Mutations in an antibody Fv modelled against peptidyl-prolyl cis-trans isomerase-like 4

The target was a Sphingobacteriaceae protein, or possibly one domain of it, annotated as peptidyl-prolyl cis-trans isomerase-like 4.

Target sequence: MTKLFVVGFPRDMDKTELLELFSLHGLVDLVTVVTDKETDVSLGYGFIHMNDEAGARRAIAALDGAEIDDRKISVRVADNKNAPVAPTPPPVKKKRPRRTF

The site combined a helix bearing Glu17, Glu20, Leu21 and Leu24 with a strand running from Gly65 to Ile68, bordered by the acidic loop residues Asp12, Asp69 and Asp70. The binder was an antibody Fv.

Starting design: VH: QVQLVQSGGEVKKPGASVKVSCKASGYNAGIYNISWVRQAPGQGLEWMGWITKANGATKYAQKVQGRVSMTIDTHTSTANMELRSLRSDDTAVYYCAKLTLHPNGGILLFGISVWGQGTTVTVSS VL: DVVMTQSPLSLPVTLGQPASISCRSSQSLVDSHGKTYLSWFQQRPGQSPRRLIYKASRRSSGVPDRFSGSGSGTDFTLKISRVEAEDVGVYYCMQSIQETNTFGGGTKVEIK

Modelled complex:
């Protein structure tokens, strides 16, 4: 399981859209959009938990620096201080989505 | 904003091939997802296809399918469009453009944001 | 494929007066999330296109507020509230609801 930090997406982009976007690259376990506590409005950043490293690397390769609307997004592995678990090598091949970009 | 800089204009004979290059320049140089659009003299815009930076996936317009190849050279950060078996009606200005993306129900769709300056290709005998 | 139809083909305007350009699509441009994927581009004489509007009504950075986009479903409008000399050119709508893009035929704006 690999936690990704995603920044810069449009504030009207919700969990479902992020799930669809990242699911093109691998299996997604969890999507979190950070919101303003008072307004519940998206702050344009969040976290994507990818099931494995291979999917996470494909997502970074495809989406880091991409443009959504007129915003450039960034996607990277989340800070190790916030995710202390080291990755372990998977023993089996991961099934890819059929359609990639 | 990023600037897309294209290769210079070309004159070709029918049956030849042309390769147009496109490279991002300036502060935000790098590799981008790229759309190609052409415009014949006095005519409107005609979408030709797109290519993605991650895996080189492409989608081509039906009219040019089989004659066009789009590539991204990651070493030089350059997108290329090659059109083969040229005809006189391929005479046009060829634009590269930066894609925007959005998900829609398990597929990725693309819009167009920033355009290159254009490359004039003239096909004449 | 989605067909995009613009009208009028030619639009002579008087400086300082409003202008309105229509675009119609053969299918809805609304995605599964309720968002509309229609863009407007301006092409000044001798120049490459420039995006004015995305998502039907959102102005791109650096586009003057005299440009506005509206519409839903299959019927869209680009408005210029007060035409200036620099607004001469051809305007195109484009759909991005499919894996392919298609453009409208263009509307040429000229000063009378």
């Amino acid at each position: 399981m690999t936690k990704l930090f995603v920044v810069g997406f449009p504030r009207d982009m919700d969990k479902t859209e992020l799930l669809e976007l990242f699911s093109l690259h691998g299996l997604v376990d969890l999507v979190t959009v950070v919101t303003d506590k008072e307004t519940d409005v998206s702050l344009g950043y969040g976290f994507i938990h990818m099931n494995d490293e291979a999917g996470a690397r494909r997502a970074i390769a495809a989406l880091d620096g991409a443009e959504i609307d007129d915003r450039k997004i960034s996607v990277r592995v989340a800070d190790n201080k916030n995710a202390p678990v080291a990755p372990t090598p998977p023993p089996v091949k991961k099934k890819r989505p059929r359609r990639t970009f | 904003q990023v600037q897309l800089v294209q290769s210079g204009g070309e004159v070709k004979k029918p049956g030849a091939s042309v390769k147009v290059s496109c490279k991002a320049s300036g502060y935000n140089a790098g590799i981008y997802n790229i759309s190609w659009v052409r415009q014949a003299p006095g005519q409107g815009l005609e979408w030709m296809g797109w290519i993605t930076k991650a895996n080189g996936a492409t989608k081509y317009a039906q009219k040019v399918q089989g004659r066009v190849s789009m590539t991204i050279d990651t070493h030089t950060s350059t997108a290329n469009m090659e059109l083969r078996s040229l005809r006189s009606d391929d005479t046009a200005v060829y634009y590269c453009a930066k894609l925007t993306l959005h998900p829609n129900g398990g597929i990725l769709l693309f819009g167009i944001s920033v355009w290159g300056q254009g490359t004039t290709v003239t096909v004449s005998s | 494929d989605v067909v995009m139809t613009q009208s009028p083909l030619s639009l002579p305007v008087t400086l300082g007066q409003p202008a309105s350009i229509s675009c119609r699509s053969s299918q809805s441009l609304v995605d599964s999330h309720g968002k509309t994927y229609l863009s407007w581009f301006q092409q000044r004489p001798g120049q490459s296109p420039r995006r004015l509007i995305y998502k039907a009504s959102r102005r791109s950075s650096g586009v003057p507020d005299r440009f506005s986009g509206s519409g839903s479903g299959t019927d869209f409008t680009l408005k210029i509230s007060r035409v200036e000399a620099e607004d001469v050119g051809v305007y195109y709508c484009m759909q991005s609801i499919q894996e392919t893009n298609t453009f409208g035929g263009g509307t040429k704006v000229e000063i009378k």

Binder residues are marked HC (heavy chain) or LC (light chain) and numbered sequentially along each chain; unmarked residues belong to the target. Initially, CDR-H3 spanned the helix and strand, while LC lysines and an arginine faced the acidic patch. All structures and binding outcomes were computed, and none was measured. Each candidate was built from, and compared with, the best design so far, called the working design.

The first candidate had methionine in place of HC Leu108, in CDR-H3, and came out about level in the prediction. Leucine had rested against Leu24, and the more flexible methionine reached Leu21 as well. Either hydrophobic side chain apparently suited this patch, and the starting design was retained.

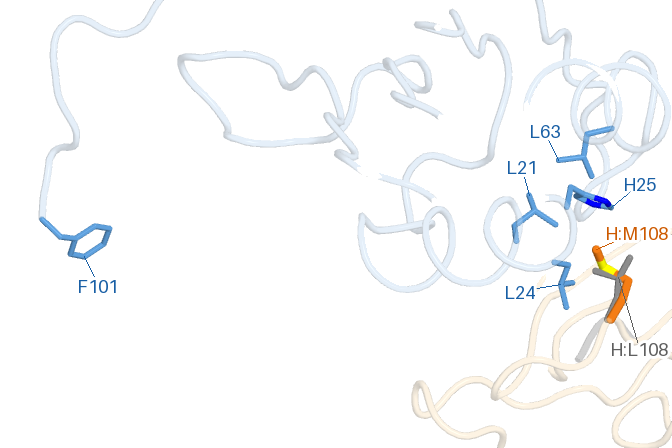
Methionine in place of HC Leu108 near target Leu21 and Leu24, with the old side chain gray, the new one orange and target residues blue. In every panel, a dashed line is a polar contact in that particular model; the text follows the consensus of the predictions, so the two can differ.

Arginine in place of HC Lys53 (CDR-H2), together with leucine in place of HC Asn104 (CDR-H3), left the prediction essentially unchanged. Lysine had donated hydrogen bonds to the backbone of Ala61 and Asp64; arginine kept the Asp64 bond and lay against Gly65. HC position 104 only grazed Glu20 with either side chain, and HC Ser113 lost its hydrogen bond to Glu67. Neither mutation was kept.

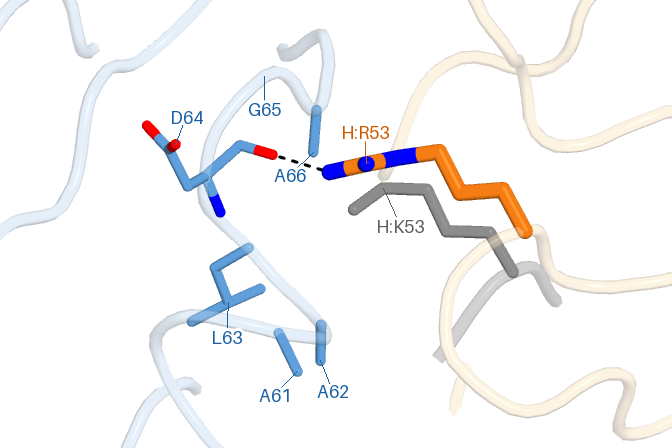
Arginine in place of HC Lys53, with target Ala61, Asp64 and Gly65.

A candidate with asparagine in place of HC Gly105 and glycine in place of HC Ser113, both in CDR-H3, came out ahead in the prediction. The asparagine preserved a backbone hydrogen bond to Glu20, whereas the glycine gave up serine's bond to Glu67. Elsewhere, LC Arg51 gained a hydrogen bond to the Asp69 backbone, LC Arg58 lost its salt bridge to Asp69, and HC Pro103 lost contact with Met13. These exchanges did not clearly explain the gain. Both mutations entered the working design.

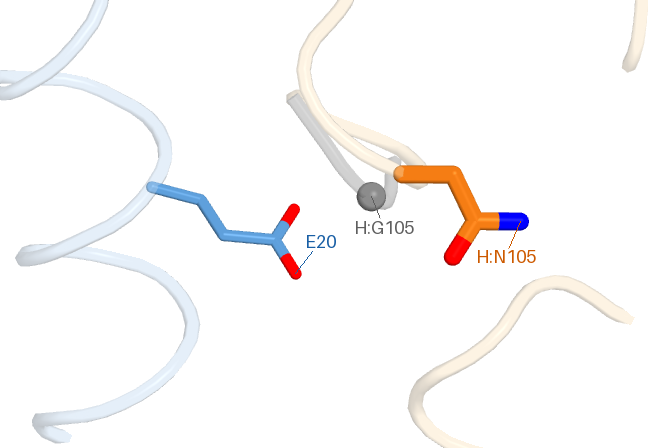
Asparagine in place of HC Gly105, beside target Glu20.

Asparagine in place of HC Thr100 (CDR-H3), combined with lysine in place of LC His33 and asparagine in place of LC Tyr37 (both CDR-L1), fell far behind in the prediction. The Fv adopted a different pose, with HC position 100 moving from Glu67 to Glu20. The histidine had touched Thr16 and Glu17 and hydrogen-bonded to Glu20, and the tyrosine had brushed Glu17; neither replacement held a steady contact. Added positive charge was evidently not enough beside this acidic helix, and the set was dropped.

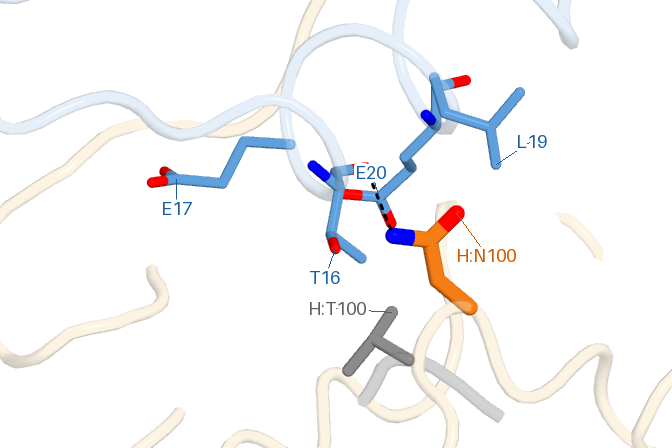
Asparagine in place of HC Thr100, with the old binder laid onto the new pose, near target Thr16, Glu17 and Glu20.

With threonine in place of HC Tyr32 (CDR-H1) and arginine in place of LC Tyr54 (framework), the next candidate came out behind. The threonine lost faint contacts with Gly65 and Lys72. The arginine formed a salt bridge with Asp69 but gave up tyrosine's packing and hydrogen bond with Asp70. Backbone hydrogen bonds from HC Lys53 to Ala61 and from LC Arg51 to Asp69 also disappeared. The new charge pair may not have repaid these losses, and neither mutation was adopted.

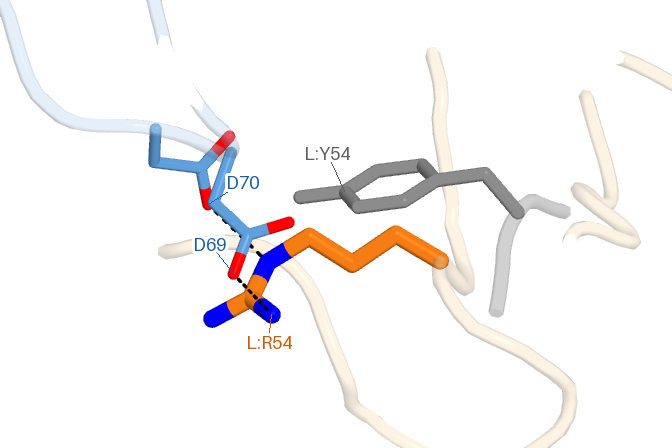
Arginine in place of LC Tyr54, with target Asp69 and Asp70.

Another candidate carried asparagine in place of HC Lys53, alanine in place of HC Pro103 (CDR-H3) and arginine in place of LC Lys35 (CDR-L1). It trailed by a wide margin in the prediction. The short asparagine lost the bonds to Ala61 and Asp64, while alanine still touched Glu20 and Leu21, as proline had. Arginine formed salt bridges with Glu17 and Glu20 but abandoned lysine's hold on Asp12, and HC Leu101 lost contact with Ile68. Weaker anchoring at both edges of the site was a plausible cause, and the candidate was discarded.

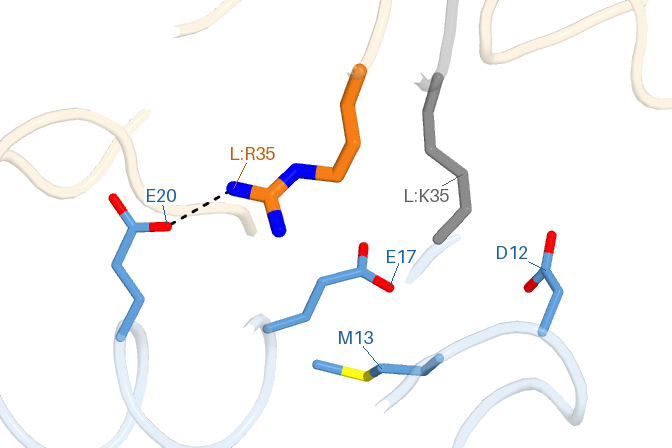
Arginine in place of LC Lys35, among target Asp12, Glu17 and Glu20.

Phenylalanine in place of HC Tyr32 and arginine in place of HC Lys98 (CDR-H3) together put the design far behind. The pose changed, and the phenylalanine lacked even tyrosine's marginal contacts. Lysine had formed a salt bridge with Glu67, but arginine merely skimmed Glu20 and Ser23. Conserving the charge had not conserved the pairing, although either mutation could have caused the shift. Both were rejected.

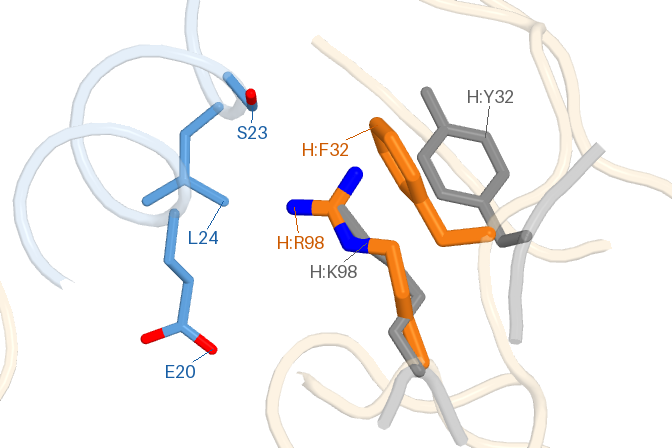
Arginine in place of HC Lys98 and phenylalanine in place of HC Tyr32, with the old binder laid onto the new pose, near target Glu20, Ser23 and Leu24.

Within CDR-H3, tyrosine in place of HC Lys98, asparagine in place of HC Pro103 and threonine in place of HC Ile107 came out well behind in the prediction. No reliable binding arrangement emerged. The mutations removed the charge paired with Glu67 and put polar groups where proline had met Leu21 and isoleucine had lightly touched Leu24. Any of these could have contributed, and none was kept.

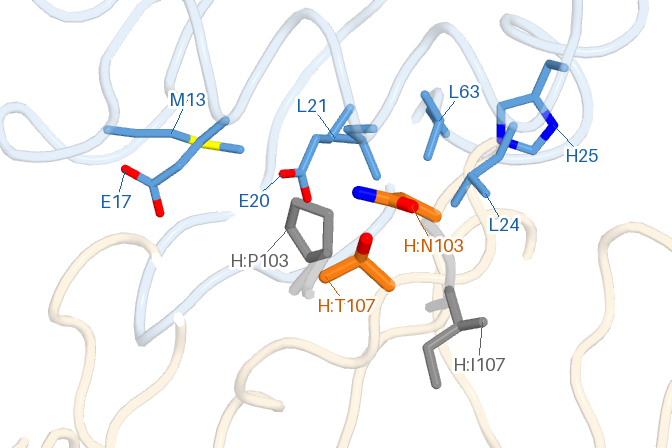
Asparagine in place of HC Pro103 and threonine in place of HC Ile107, laid onto the earlier design's pose, near target Glu20, Leu21 and Leu24.

Valine in place of HC Pro103, on its own, moved ahead in the prediction. It retained proline's contacts with Glu20 and Leu21 and added Leu24, while an unfavorable approach of LC Asp31 to Glu17 disappeared. A compact, branched hydrophobic side chain probably fitted the helix's leucines better. This candidate became the working design.

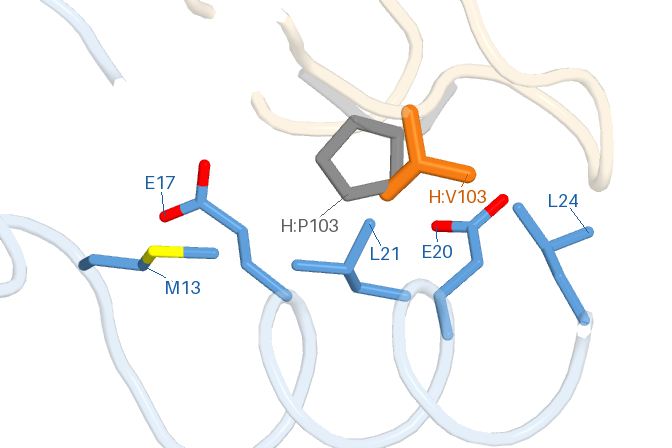
Valine in place of HC Pro103, against target Glu20, Leu21 and Leu24.

The prediction placed a candidate with phenylalanine in place of HC Val103 and isoleucine in place of LC Tyr54 far behind. Both new side chains touched the same residues as their predecessors, but the surroundings changed. HC Asn105 and HC Gly106 lost their backbone hydrogen bonds to Glu20, HC Leu101 left Leu21, and LC Asp31 again approached Glu17. A new salt bridge from LC Arg51 to Glu67 did not compensate. The bulky ring may have displaced CDR-H3, though its effect was not isolated. The pair was dropped.

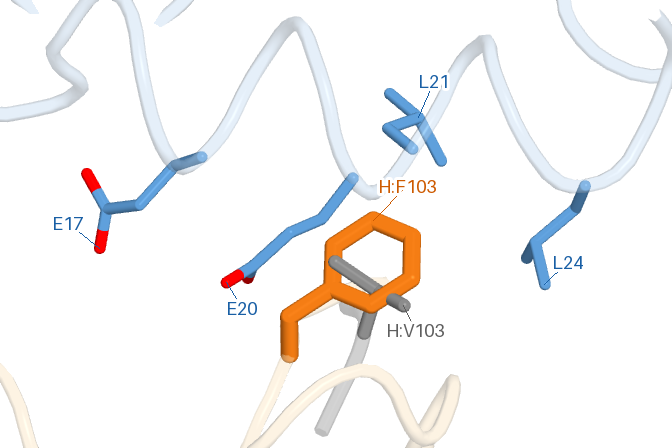
Phenylalanine in place of HC Val103, with target Glu20, Leu21 and Leu24.

Arginine in place of HC Val103, paired with glycine in place of LC Lys55 (CDR-L2), also finished far behind. The complex could not be modelled with confidence. The mutations put a long, charged side chain where valine had met the leucines and removed lysine's salt bridges to Asp12 and Asp69. Either might have been costly, and the working design stood.

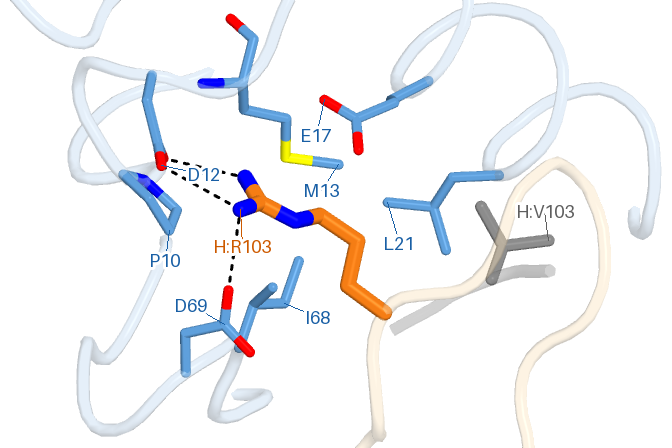
Arginine in place of HC Val103, near target Met13, Glu17 and Leu21.

Tryptophan in place of HC Leu101, in CDR-H3, was enough alone to leave the design far behind in the prediction. Leucine had contacted Leu21, Ala66 and Ile68. Tryptophan preserved the backbone-to-backbone hydrogen bond with Glu67 but lay against Leu63, Ala66 and Glu67, losing Leu21 and Ile68. The indole was probably too large for the space between helix and strand. Although LC Arg51 gained a salt bridge to Asp70, the mutation was rejected.

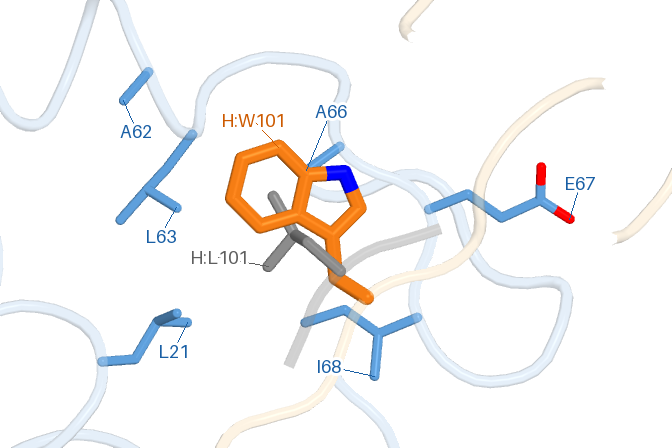
Tryptophan in place of HC Leu101, among target Leu21, Leu63, Ala66, Glu67 and Ile68.

A candidate combining lysine in place of HC Leu101, isoleucine in place of HC Gly106 (CDR-H3) and histidine in place of LC Lys35 came out far behind. Its placement on the target was uncertain. Charge had been introduced at a hydrophobic contact, and bulk at a glycine whose backbone bonded to Glu20. The largely neutral histidine was also unlikely to maintain lysine's salt bridges to Asp12 and Glu17. These possible costs could not be separated, and nothing was carried forward.

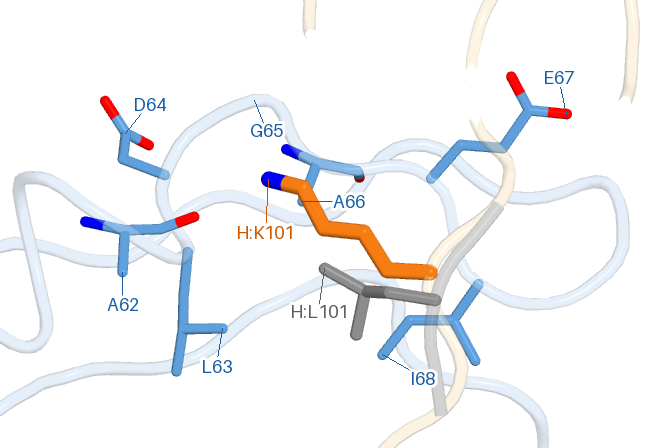
Lysine in place of HC Leu101, laid onto the earlier design's pose, near target Ala66, Glu67 and Ile68.

Tyrosine in place of HC Asn28 and tryptophan in place of HC Asn33 (both CDR-H1), with lysine in place of HC Thr100, lagged far behind in the prediction. No dependable pose was found. The asparagines had made only glancing contact with Lys72 and Ala66, respectively, and the threonine had sat against Glu67. Every replacement was larger, suggesting crowding along the strand. The working design was unchanged.

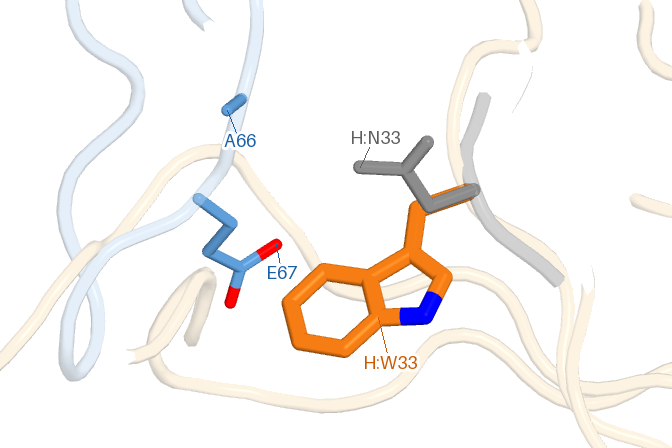
Tryptophan in place of HC Asn33, laid onto the earlier design's pose, beside target Ala66 and Glu67.

Arginine in place of HC Lys53, serine in place of HC Thr100 and isoleucine in place of HC Leu101 together came out ahead. Arginine hydrogen-bonded to the backbone of Ala62 and Asp64, rather than Ala61 and Asp64, and lay against Gly65. Serine extended threonine's Glu67 contact to Ile68 and Asp69. Isoleucine gave up Leu21 and Ala66 but kept Ile68 and the backbone bond to Glu67, while HC Asn28 gained a backbone hydrogen bond to Lys72. The loop may have settled closer along the strand. No single mutation could be credited, and arginine had brought no gain in its earlier pairing. All three were kept.

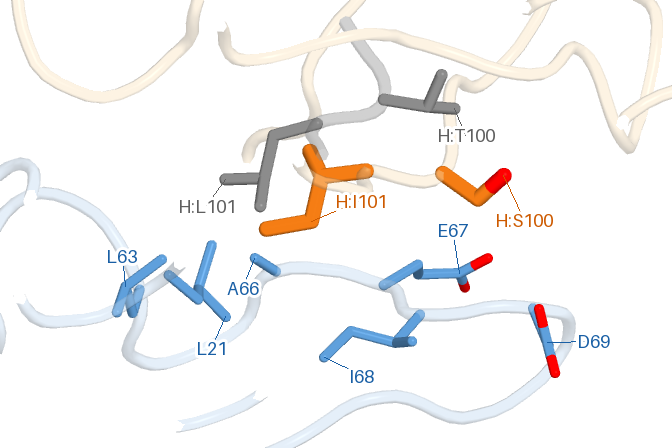
Isoleucine in place of HC Leu101 and serine in place of HC Thr100, along target Glu67, Ile68 and Asp69.

This candidate was the best overall, far ahead of the starting design in the prediction and with a confidently modelled interface. It carried HC Arg53, HC Ser100, HC Ile101, HC Val103, HC Asn105 and HC Gly113, with an unchanged LC.

Final design: VH: QVQLVQSGGEVKKPGASVKVSCKASGYNAGIYNISWVRQAPGQGLEWMGWITRANGATKYAQKVQGRVSMTIDTHTSTANMELRSLRSDDTAVYYCAKLSIHVNNGILLFGIGVWGQGTTVTVSS VL: DVVMTQSPLSLPVTLGQPASISCRSSQSLVDSHGKTYLSWFQQRPGQSPRRLIYKASRRSSGVPDRFSGSGSGTDFTLKISRVEAEDVGVYYCMQSIQETNTFGGGTKVEIK

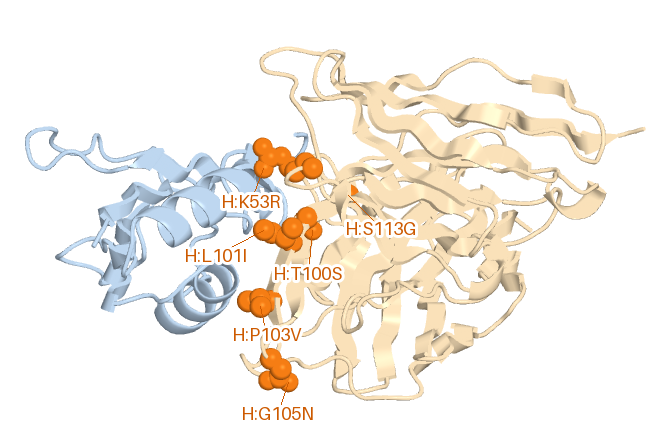
The whole final complex, with the target pale blue, the binder pale orange and side chains that differ from the start as orange spheres.

Overall, the predictions favored a CDR-H3 with modest side chains bridging helix and strand. The best-supported choices were valine at HC 103, against Leu21 and Leu24, and leucine or isoleucine at HC 101, touching Ile68 and bonding through its backbone to Glu67. Leucine and methionine served equally at HC 108. The leading designs also had a small hydroxyl side chain at HC 100, lysine at HC 98 for Glu67, and the backbone of HC 105 and HC 106 directed at Glu20.

Around this core, the predictions favored a long basic side chain at HC 53 for the backbone near Asp64, with LC Lys35, LC Lys55 and LC Arg58 facing the acidic patch. They also supported keeping LC His33 by Glu20 and LC Tyr54 by Asp69. Tryptophan at HC 101 was the clearest thing to avoid. On the less direct evidence of combined mutations, the predictions also disfavored bulky or charged residues at HC 103, charge at HC 101, larger residues at HC 100, and replacement of the lysines paired with the target's carboxylates, even by arginine.